Q: The target is a Peptidase S24/S26A/S26B/S26C domain-containing protein from Mammaliicoccus.

Target sequence: MNTNTLIEIPERYKQFRTGISKFATSRDNKRIENNDQAIIIYFDETDNIEPLLFDKDIVVINDEMNGTPFNQFVAEINFIESDRFEIKKLSNYVAINNSSYSIEDINNIYIVGKVIKLIRSFD

Starting minibinder sequence: RLLHFDTFQLAEDGEEYVIQVQIWEDDDGDIIVTIYKINVDDPKNPEKLYDVEIEVDENGEARVEYPVSDKRKVVIERDPNGIFLVDLEPIQ

The predicted pose of the binder on its target:
Amino acid sequence: MNTNTLIEIPERYKQFRTGISKFATSRDNKRIENNDQAIIIYFDETDNIEPLLFDKDIVVINDEMNGTPFNQFVAEINFIESDRFEIKKLSNYVAINNSSYSIEDINNIYIVGKVIKLIRSFD
Amino acid sequence: RLLHFDTFQLAEDGEEYVIQVQIWEDDDGDIIVTIYKINVDDPKNPEKLYDVEIEVDENGEARVEYPVSDKRKVVIERDPNGIFLVDLEPIQ
Repeated sequence: MNTNTLIEIPERYKQFRTGISKFATSRDNKRIENNDQAIIIYFDETDNIEPLLFDKDIVVINDEMNGTPFNQFVAEINFIESDRFEIKKLSNYVAINNSSYSIEDINNIYIVGKVIKLIRSFD
Repeated sequence: RLLHFDTFQLAEDGEEYVIQVQIWEDDDGDIIVTIYKINVDDPKNPEKLYDVEIEVDENGEARVEYPVSDKRKVVIERDPNGIFLVDLEPIQ
């Protein structure tokens, strides 16, 4: 269900495609539960995404190794000082290790979206 | 490029697994739906259930359904603005 009229999208994100999705995540993570509904903005290839990414954001990564769109997953991005970031996997269905990168690589990893809101129901 | 994705945790008949639904646009601009069933204890060996092109109508809308078990189907709808809604629904 798309609830854009019931959920305010911050002005800085209104130009992006939005979606609402659920994610299968590991039980040990403290960020997302399996039945949470995530409001996602999606980035195009021409977007300058670095100014939109903040410490502890939940991002969608499209790992197209071997040319297959198999490895879309969600992860937490953590910035370390001014020169590095880490990707900590939240999805429970991919065999990808947590990774650290130079900040200069942030446009070279395939971050294709980010979660801007979680909606959790207890019923 | 990726247009939309969802993942659903399921437990049926003593088996726990993930259904991953991917909707993406290929280099020719075709809209492709790829659906995997993934055992979370063996994620390097996903089972591809569907890998199919879908068509949108003259208004840009679509509705497709894909059974993924005896009890559940993936339902995908696209509205005229290109927004996808994906859900698991029971099979009637």

A: Every structure and binding effect here is a prediction, not a measurement.

Q: Give me a call on the binder mutations p.Lys73Tyr and p.Leu85Glu: keep, cut, or indifferent? Lys73 has no lasting target contact, and Leu85 rests against target Met1.

A: Indifferent; predicted binding is about flat, so the starting design remains the incumbent. Tyr73 also makes no lasting contact, and Glu85 only grazes Met1, suggesting that this hydrophobic contact matters little here.

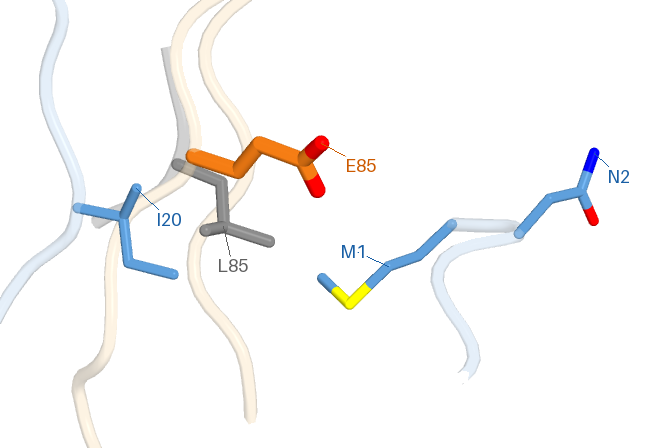
Binder p.Leu85Glu near target Met1 and Ile20, with the old side chain gray, the new one orange and target residues blue. Here and below, any dashes link polar atoms that lie close in one sampled model; some don't hold up in repeat predictions, and the text doesn't count them.

Q: Binder Asp6, in the first strand, lies against target Ser21 and hydrogen-bonds to the Lys22 backbone. I'm worried p.Asp6Gln might wreck binding. Should I be?

A: No, it seems to leave predicted binding alone, and the incumbent stays. Gln6 trades those contacts for packing against Lys22, while binder Thr7 gains a hydrogen bond to that residue's backbone, perhaps compensating.

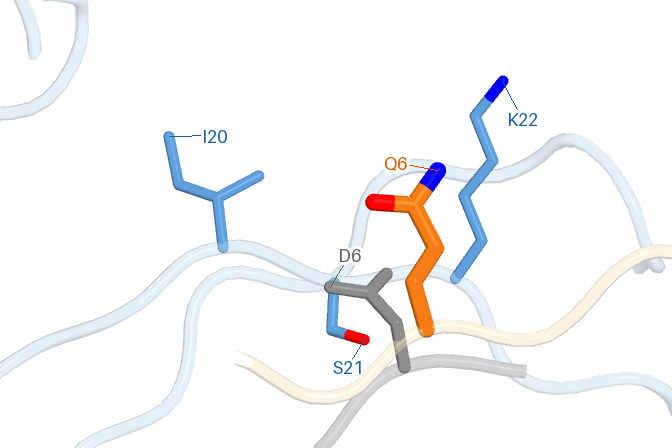
Binder p.Asp6Gln with target Ile20, Ser21 and Lys22.

Q: Take the same two contact sites, binder Asp6 and Leu85. True or false: relative to the incumbent, p.Asp6Trp with p.Leu85Met would favor binding.

A: False; the pair is predicted to disfavor it. Trp6 leans on target Lys22 without the hydrogen bond, Met85 loses Met1, and binder Thr7 and Val18 lose contacts with target Ala24. The bulky ring may unsettle the strand, but the mutations cannot be separated.

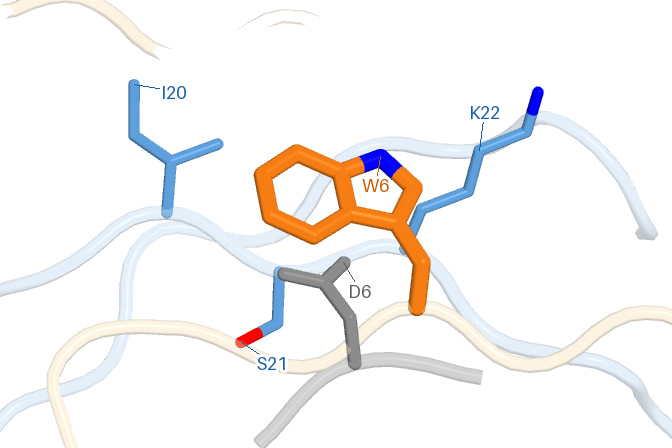
Binder p.Asp6Trp with target Ile20, Ser21 and Lys22.

Q: Binder Pro43 sits in a loop against target Tyr93, Val94 and Ala95. Is the p.Pro43Phe variant predicted to bind more strongly?

A: No, it appears to bind more weakly. The complex is too uncertain to read contacts from. Proline restricts the backbone, so it may hold this loop in shape.

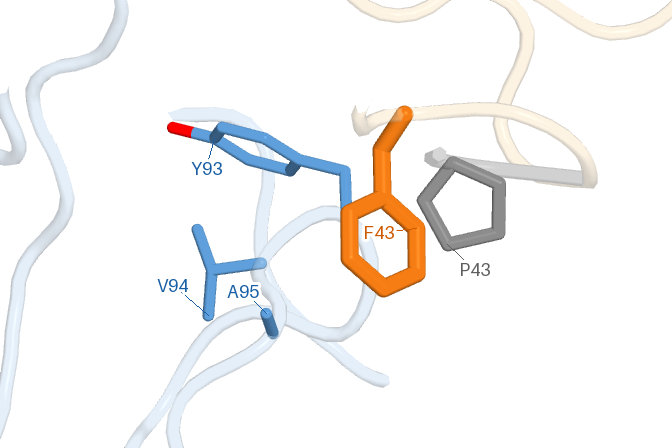
Binder p.Pro43Phe with target Tyr93, Val94 and Ala95.

Q: Does p.Pro43Met, at that same contact with the target, leave affinity intact?

A: No, predicted affinity drops, again without a reliable placement of the binder. A flexible hydrophobic side chain apparently cannot replace proline's compact ring either.

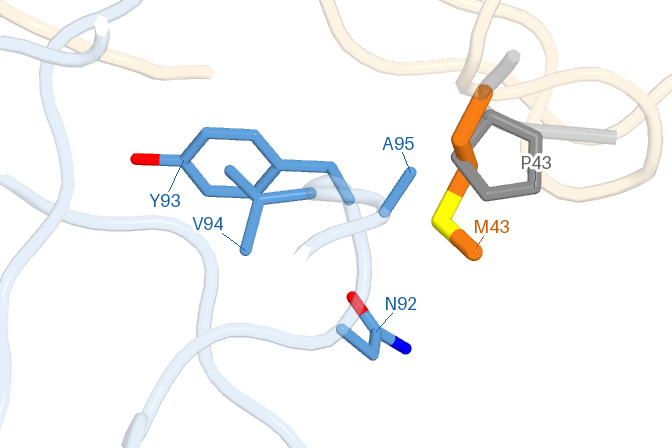
Binder p.Pro43Met with target Asn92 through Ala95.

Q: Binder Gln22, in the second strand, hydrogen-bonds to target Gln72 and the backbones of Pro69 and Phe70. Binder Val40 brushes target Asn92. Keep, cut, or indifferent on p.Gln22Trp with p.Val40Ala?

A: Cut; predicted binding worsens, and no trustworthy arrangement emerges. Tryptophan may crowd a polar site, although Ala40 could share the blame.

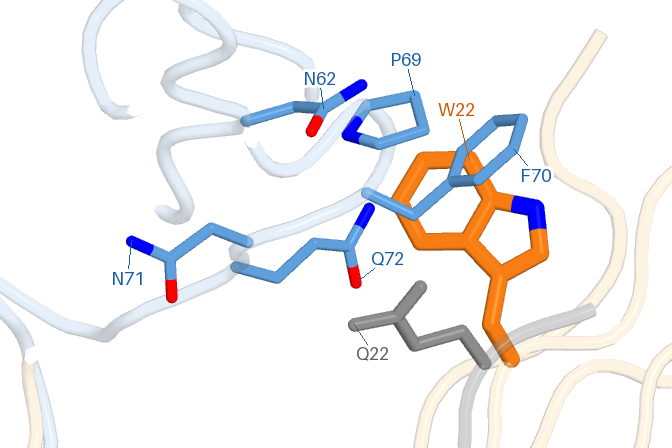
Binder p.Gln22Trp with target Pro69, Phe70 and Gln72.

Q: Binder His4 only skims target Ile20, Ser21 and Tyr42. Should I worry about combining p.His4Tyr with p.Gln22Ser, which replaces that hydrogen-bonding glutamine?

A: No, predicted binding hardly moves, and the incumbent stands. Ser22 keeps only the hydrogen bond to target Gln72, while Tyr4 gains one to the Ile20 backbone. A small polar residue may suffice at position 22, or Tyr4 may offset a loss.

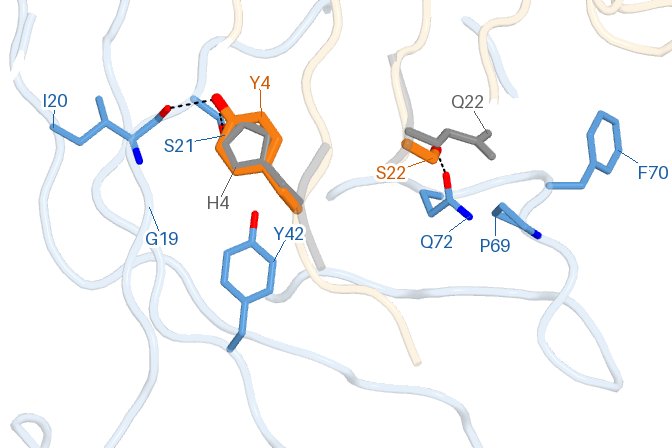
Binder p.Gln22Ser and p.His4Tyr with target Ile20, Phe70 and Gln72.

Q: Binder Thr7 pairs backbones with target Lys22, hydrogen-bonds to the Ala24 backbone and touches Tyr93. True or false: p.Thr7Phe would favor binding.

A: False; the prediction is weaker binding. Phe7 keeps the pairing and contacts Ala24 and Tyr93, but the hydrogen bond to Ala24 goes, as does binder Phe5's contact with target Gln72. The site probably suits threonine's small size and hydroxyl.

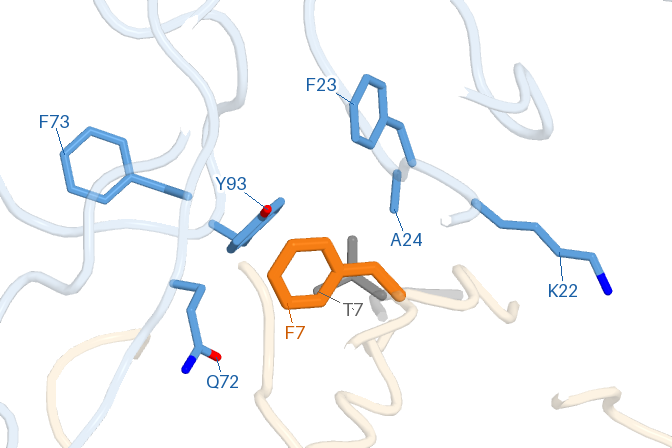
Binder p.Thr7Phe with target Lys22, Ala24 and Tyr93.

Q: Binder Leu2 makes a backbone hydrogen bond to target Arg17 and rests on Gln72. Is p.Leu2Asn predicted to bind more strongly?

A: Yes, it appears to bind far more strongly and becomes the incumbent. Asn2 lies against target Phe70 instead. Binder Phe5 reaches target Tyr93, and binder Thr7 and Gln20 gain hydrogen bonds to the Lys22 backbone and Asn71, respectively. The strand may settle better, but other contacts vanish, so the size of the gain is not well explained.

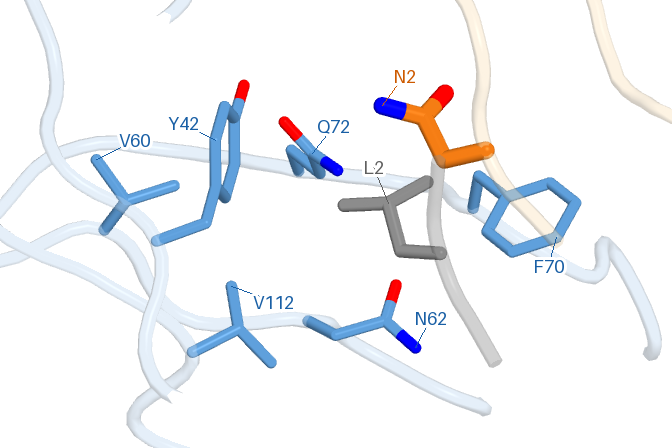
Binder p.Leu2Asn with target Asn62, Phe70 and Gln72.

Q: Binder Phe5 now nestles among target Phe23, Asn71, Gln72 and Tyr93, its backbone bonded to Ser21. Binder Pro46 grazes target Asn66. Does p.Phe5Met with p.Pro46Val leave affinity intact?

A: No, computed affinity falls. Met5 keeps the backbone bond but loses Asn71 and Tyr93, while Val46 still grazes Asn66. Methionine probably fills the site less well than a ring, though losing the loop proline may also matter.

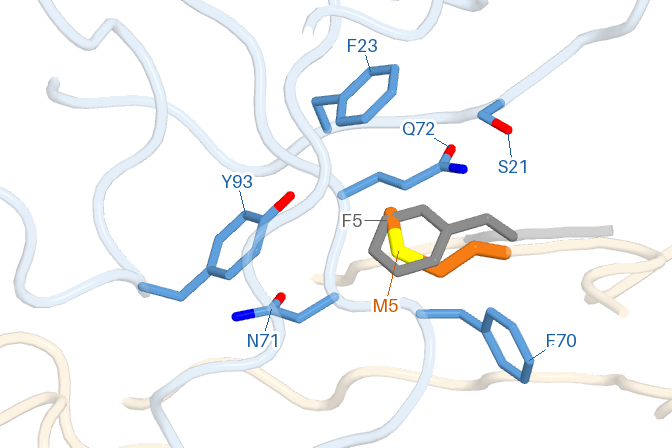
Binder p.Phe5Met with target Phe23, Asn71, Gln72 and Tyr93.

Q: Binder His4 brushes target Ile20, and binder Gln9 touches target Asn34 and hydrogen-bonds to Asn92. What is your call on p.His4Gln with p.Gln9Pro?

A: Keep; predicted binding improves greatly, making this the incumbent, with Asn2 carried along. Gln4 hydrogen-bonds to target Ser21 and the Ile20 backbone, while Pro9 retains only Asn34. The binder shifts, its Asn2 bonding to target Asn62 and its Leu3 backbone to Arg17. Better anchoring along the target's strand is a plausible reason, but neither mutation can take the credit alone.

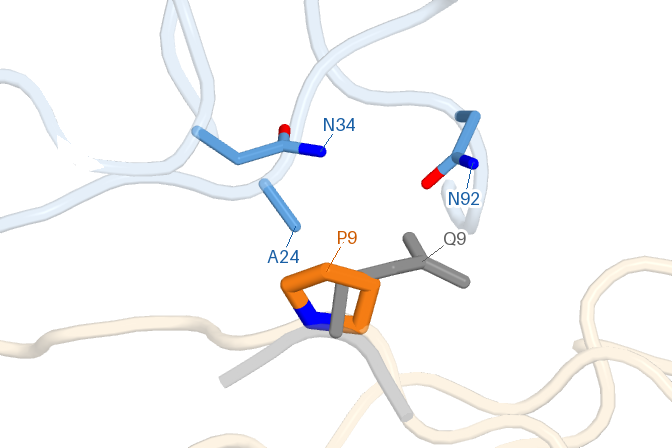
Binder p.Gln9Pro with target Ala24, Asn34 and Asn92.

Q: Binder Asp79 makes glancing contact with target Met1 and Thr3. Should I worry that p.Asp79Gln will spoil binding?

A: No, predicted binding is much the same, and the incumbent holds. Gln79 touches target Asn4 and hydrogen-bonds to the Thr5 backbone. Contacts with this possibly mobile end of the target seem to add little.

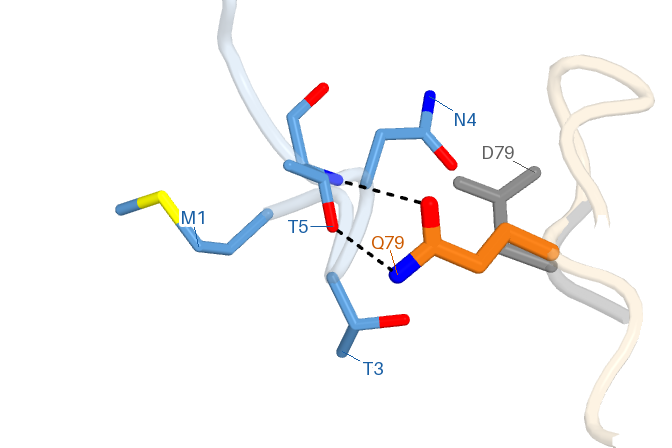
Binder p.Asp79Gln with target Met1, Thr3, Asn4 and Thr5.

Q: Binder Asp6 now hydrogen-bonds to target Ser21 as well as the Lys22 backbone, and binder Glu16 skims target Asn92. True or false: p.Asp6Glu with p.Glu16Asp would favor binding.

A: False; predicted binding is far weaker. Glu6 keeps the bond to Lys22 but loses the one to Ser21, and Asp16 has no lasting contact. The binder shifts, breaking its Asn2 and Gln4 bonds to target Asn62 and Ser21. Extra length at position 6 may upset this network, though glutamine is tolerated in the starting design and Asp16 could contribute.

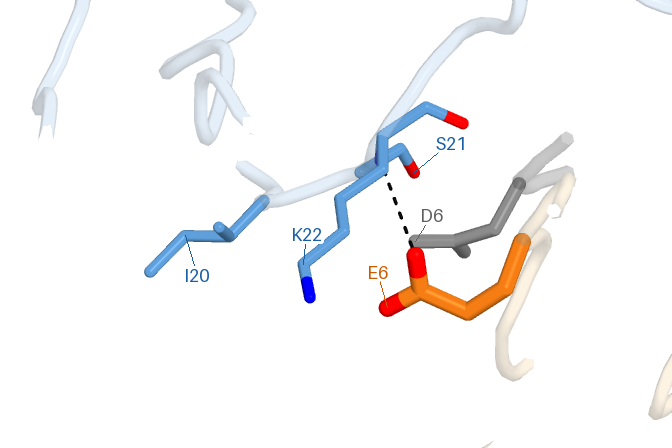
Binder p.Asp6Glu with target Ile20, Ser21 and Lys22.

Q: In the incumbent, binder Pro43 rests on target Tyr93. Is p.Pro43Arg predicted to bind more strongly?

A: No, it appears to bind much more weakly. Arg43 contacts Tyr93 and hydrogen-bonds to the Val94 backbone, but brings its positive charge near target Lys89. Repulsion may add to the cost of losing proline, which the uncharged replacements also seem to pay.

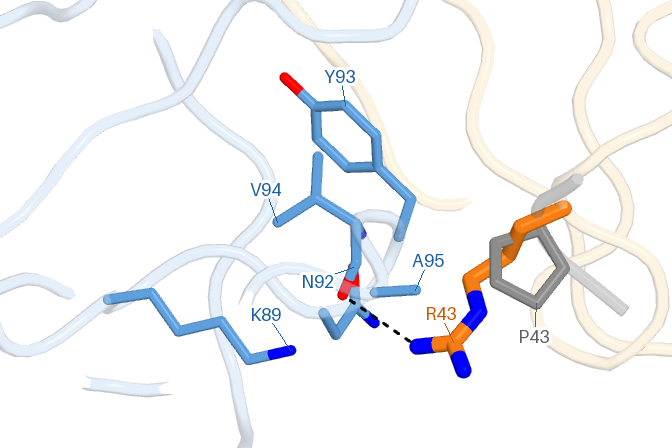
Binder p.Pro43Arg with target Lys89, Tyr93 and Val94.

Q: Binder Thr7 now pairs backbones with target Lys22 and Ala24 and touches Tyr93, while binder Leu85 lies on target Ile20. Does p.Thr7Glu with p.Leu85Glu preserve affinity?

A: No, predicted affinity drops sharply. Glu7 hydrogen-bonds to Tyr93 but loses the backbone pairing with Ala24, and Glu85 leaves Ile20 for the Met1 backbone as the binder shifts. Either charge could be costly beside these largely hydrophobic residues. Glu85 looks tolerable in the starting design, but it replaces a different contact there.

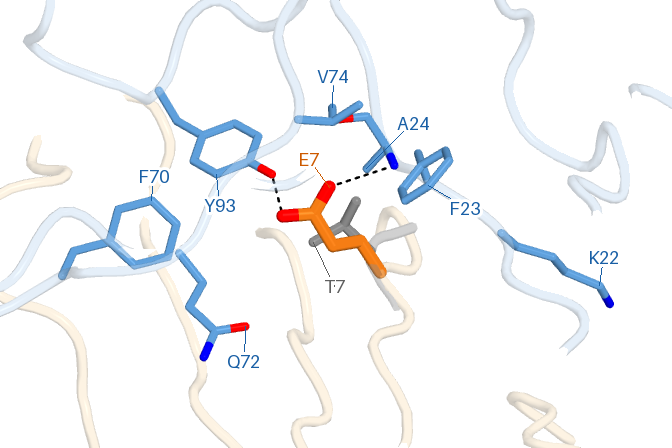
Binder p.Thr7Glu with target Lys22, Phe23, Ala24 and Tyr93.

Q: Binder Phe5 now sits among target Phe23, Val60, Gln72 and Phe73, with Thr7 placed as before. Keep, cut, or indifferent on p.Phe5Met with p.Thr7Tyr?

A: Cut; modelled binding worsens. The binder shifts, and Met5 leaves that pocket for target Phe70. Tyr7 hydrogen-bonds to target Asn71 and the Gln72 backbone but no longer bonds to Ala24. An emptied pocket and a crowded position 7 would both fit the earlier variants, though neither is isolated here.

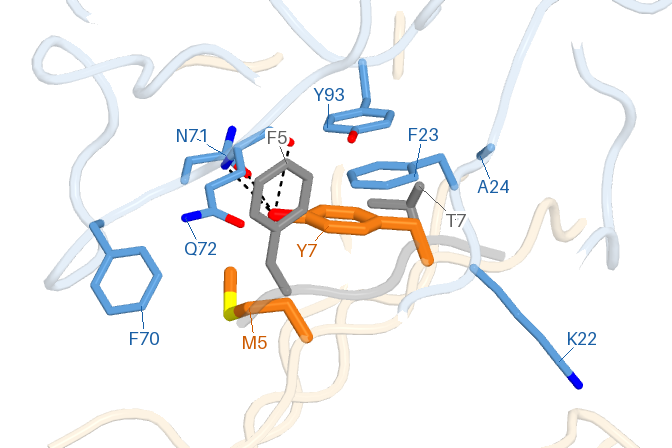
Binder p.Thr7Tyr and p.Phe5Met with target Phe23, Ala24, Phe70 and Gln72.

Q: Which design comes out best overall?

A: The one carrying p.Leu2Asn, p.His4Gln and p.Gln9Pro. It is predicted to bind far better than the start, with a confidently modelled interface.

Final sequence: RNLQFDTFPLAEDGEEYVIQVQIWEDDDGDIIVTIYKINVDDPKNPEKLYDVEIEVDENGEARVEYPVSDKRKVVIERDPNGIFLVDLEPIQ

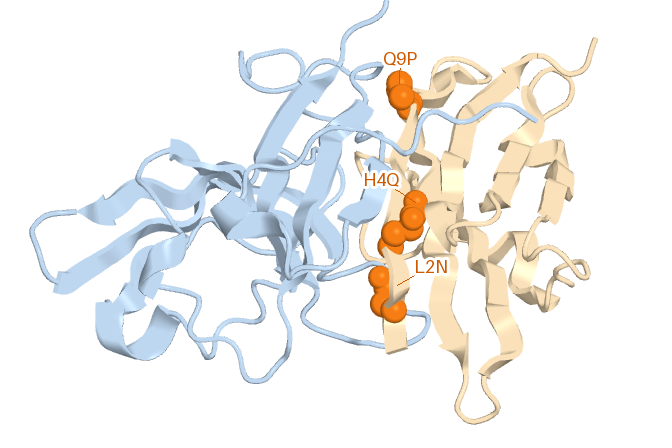
The whole final complex, with the target pale blue, the binder pale orange and side chains that differ from the start as orange spheres.

Q: What does this target want from a binder?

A: The predictions favor a first strand whose backbone bonds along the target from Arg17 to Ala24. On that strand, they favor polar Asn2 facing target Asn62, Gln4 and short Asp6 bonding to target Ser21, aromatic Phe5 in the pocket by target Phe23 and Val60, and small Thr7 beside target Ala24. Support is most direct for Asn2 and Thr7, while Gln4 and Pro9 are favored as a pair.

Elsewhere, they favor compact Pro43 against target Tyr93, a polar residue at binder position 22 facing target Gln72, and possibly hydrophobic Leu85 on target Ile20. They argue against large side chains at binder position 7, replacing Pro43, and positive charge near target Lys89. More tentatively, they disfavor tryptophan at binder positions 6 and 22 and methionine at 5. Extra contacts are not enough, since several variants gain them and still lose predicted affinity.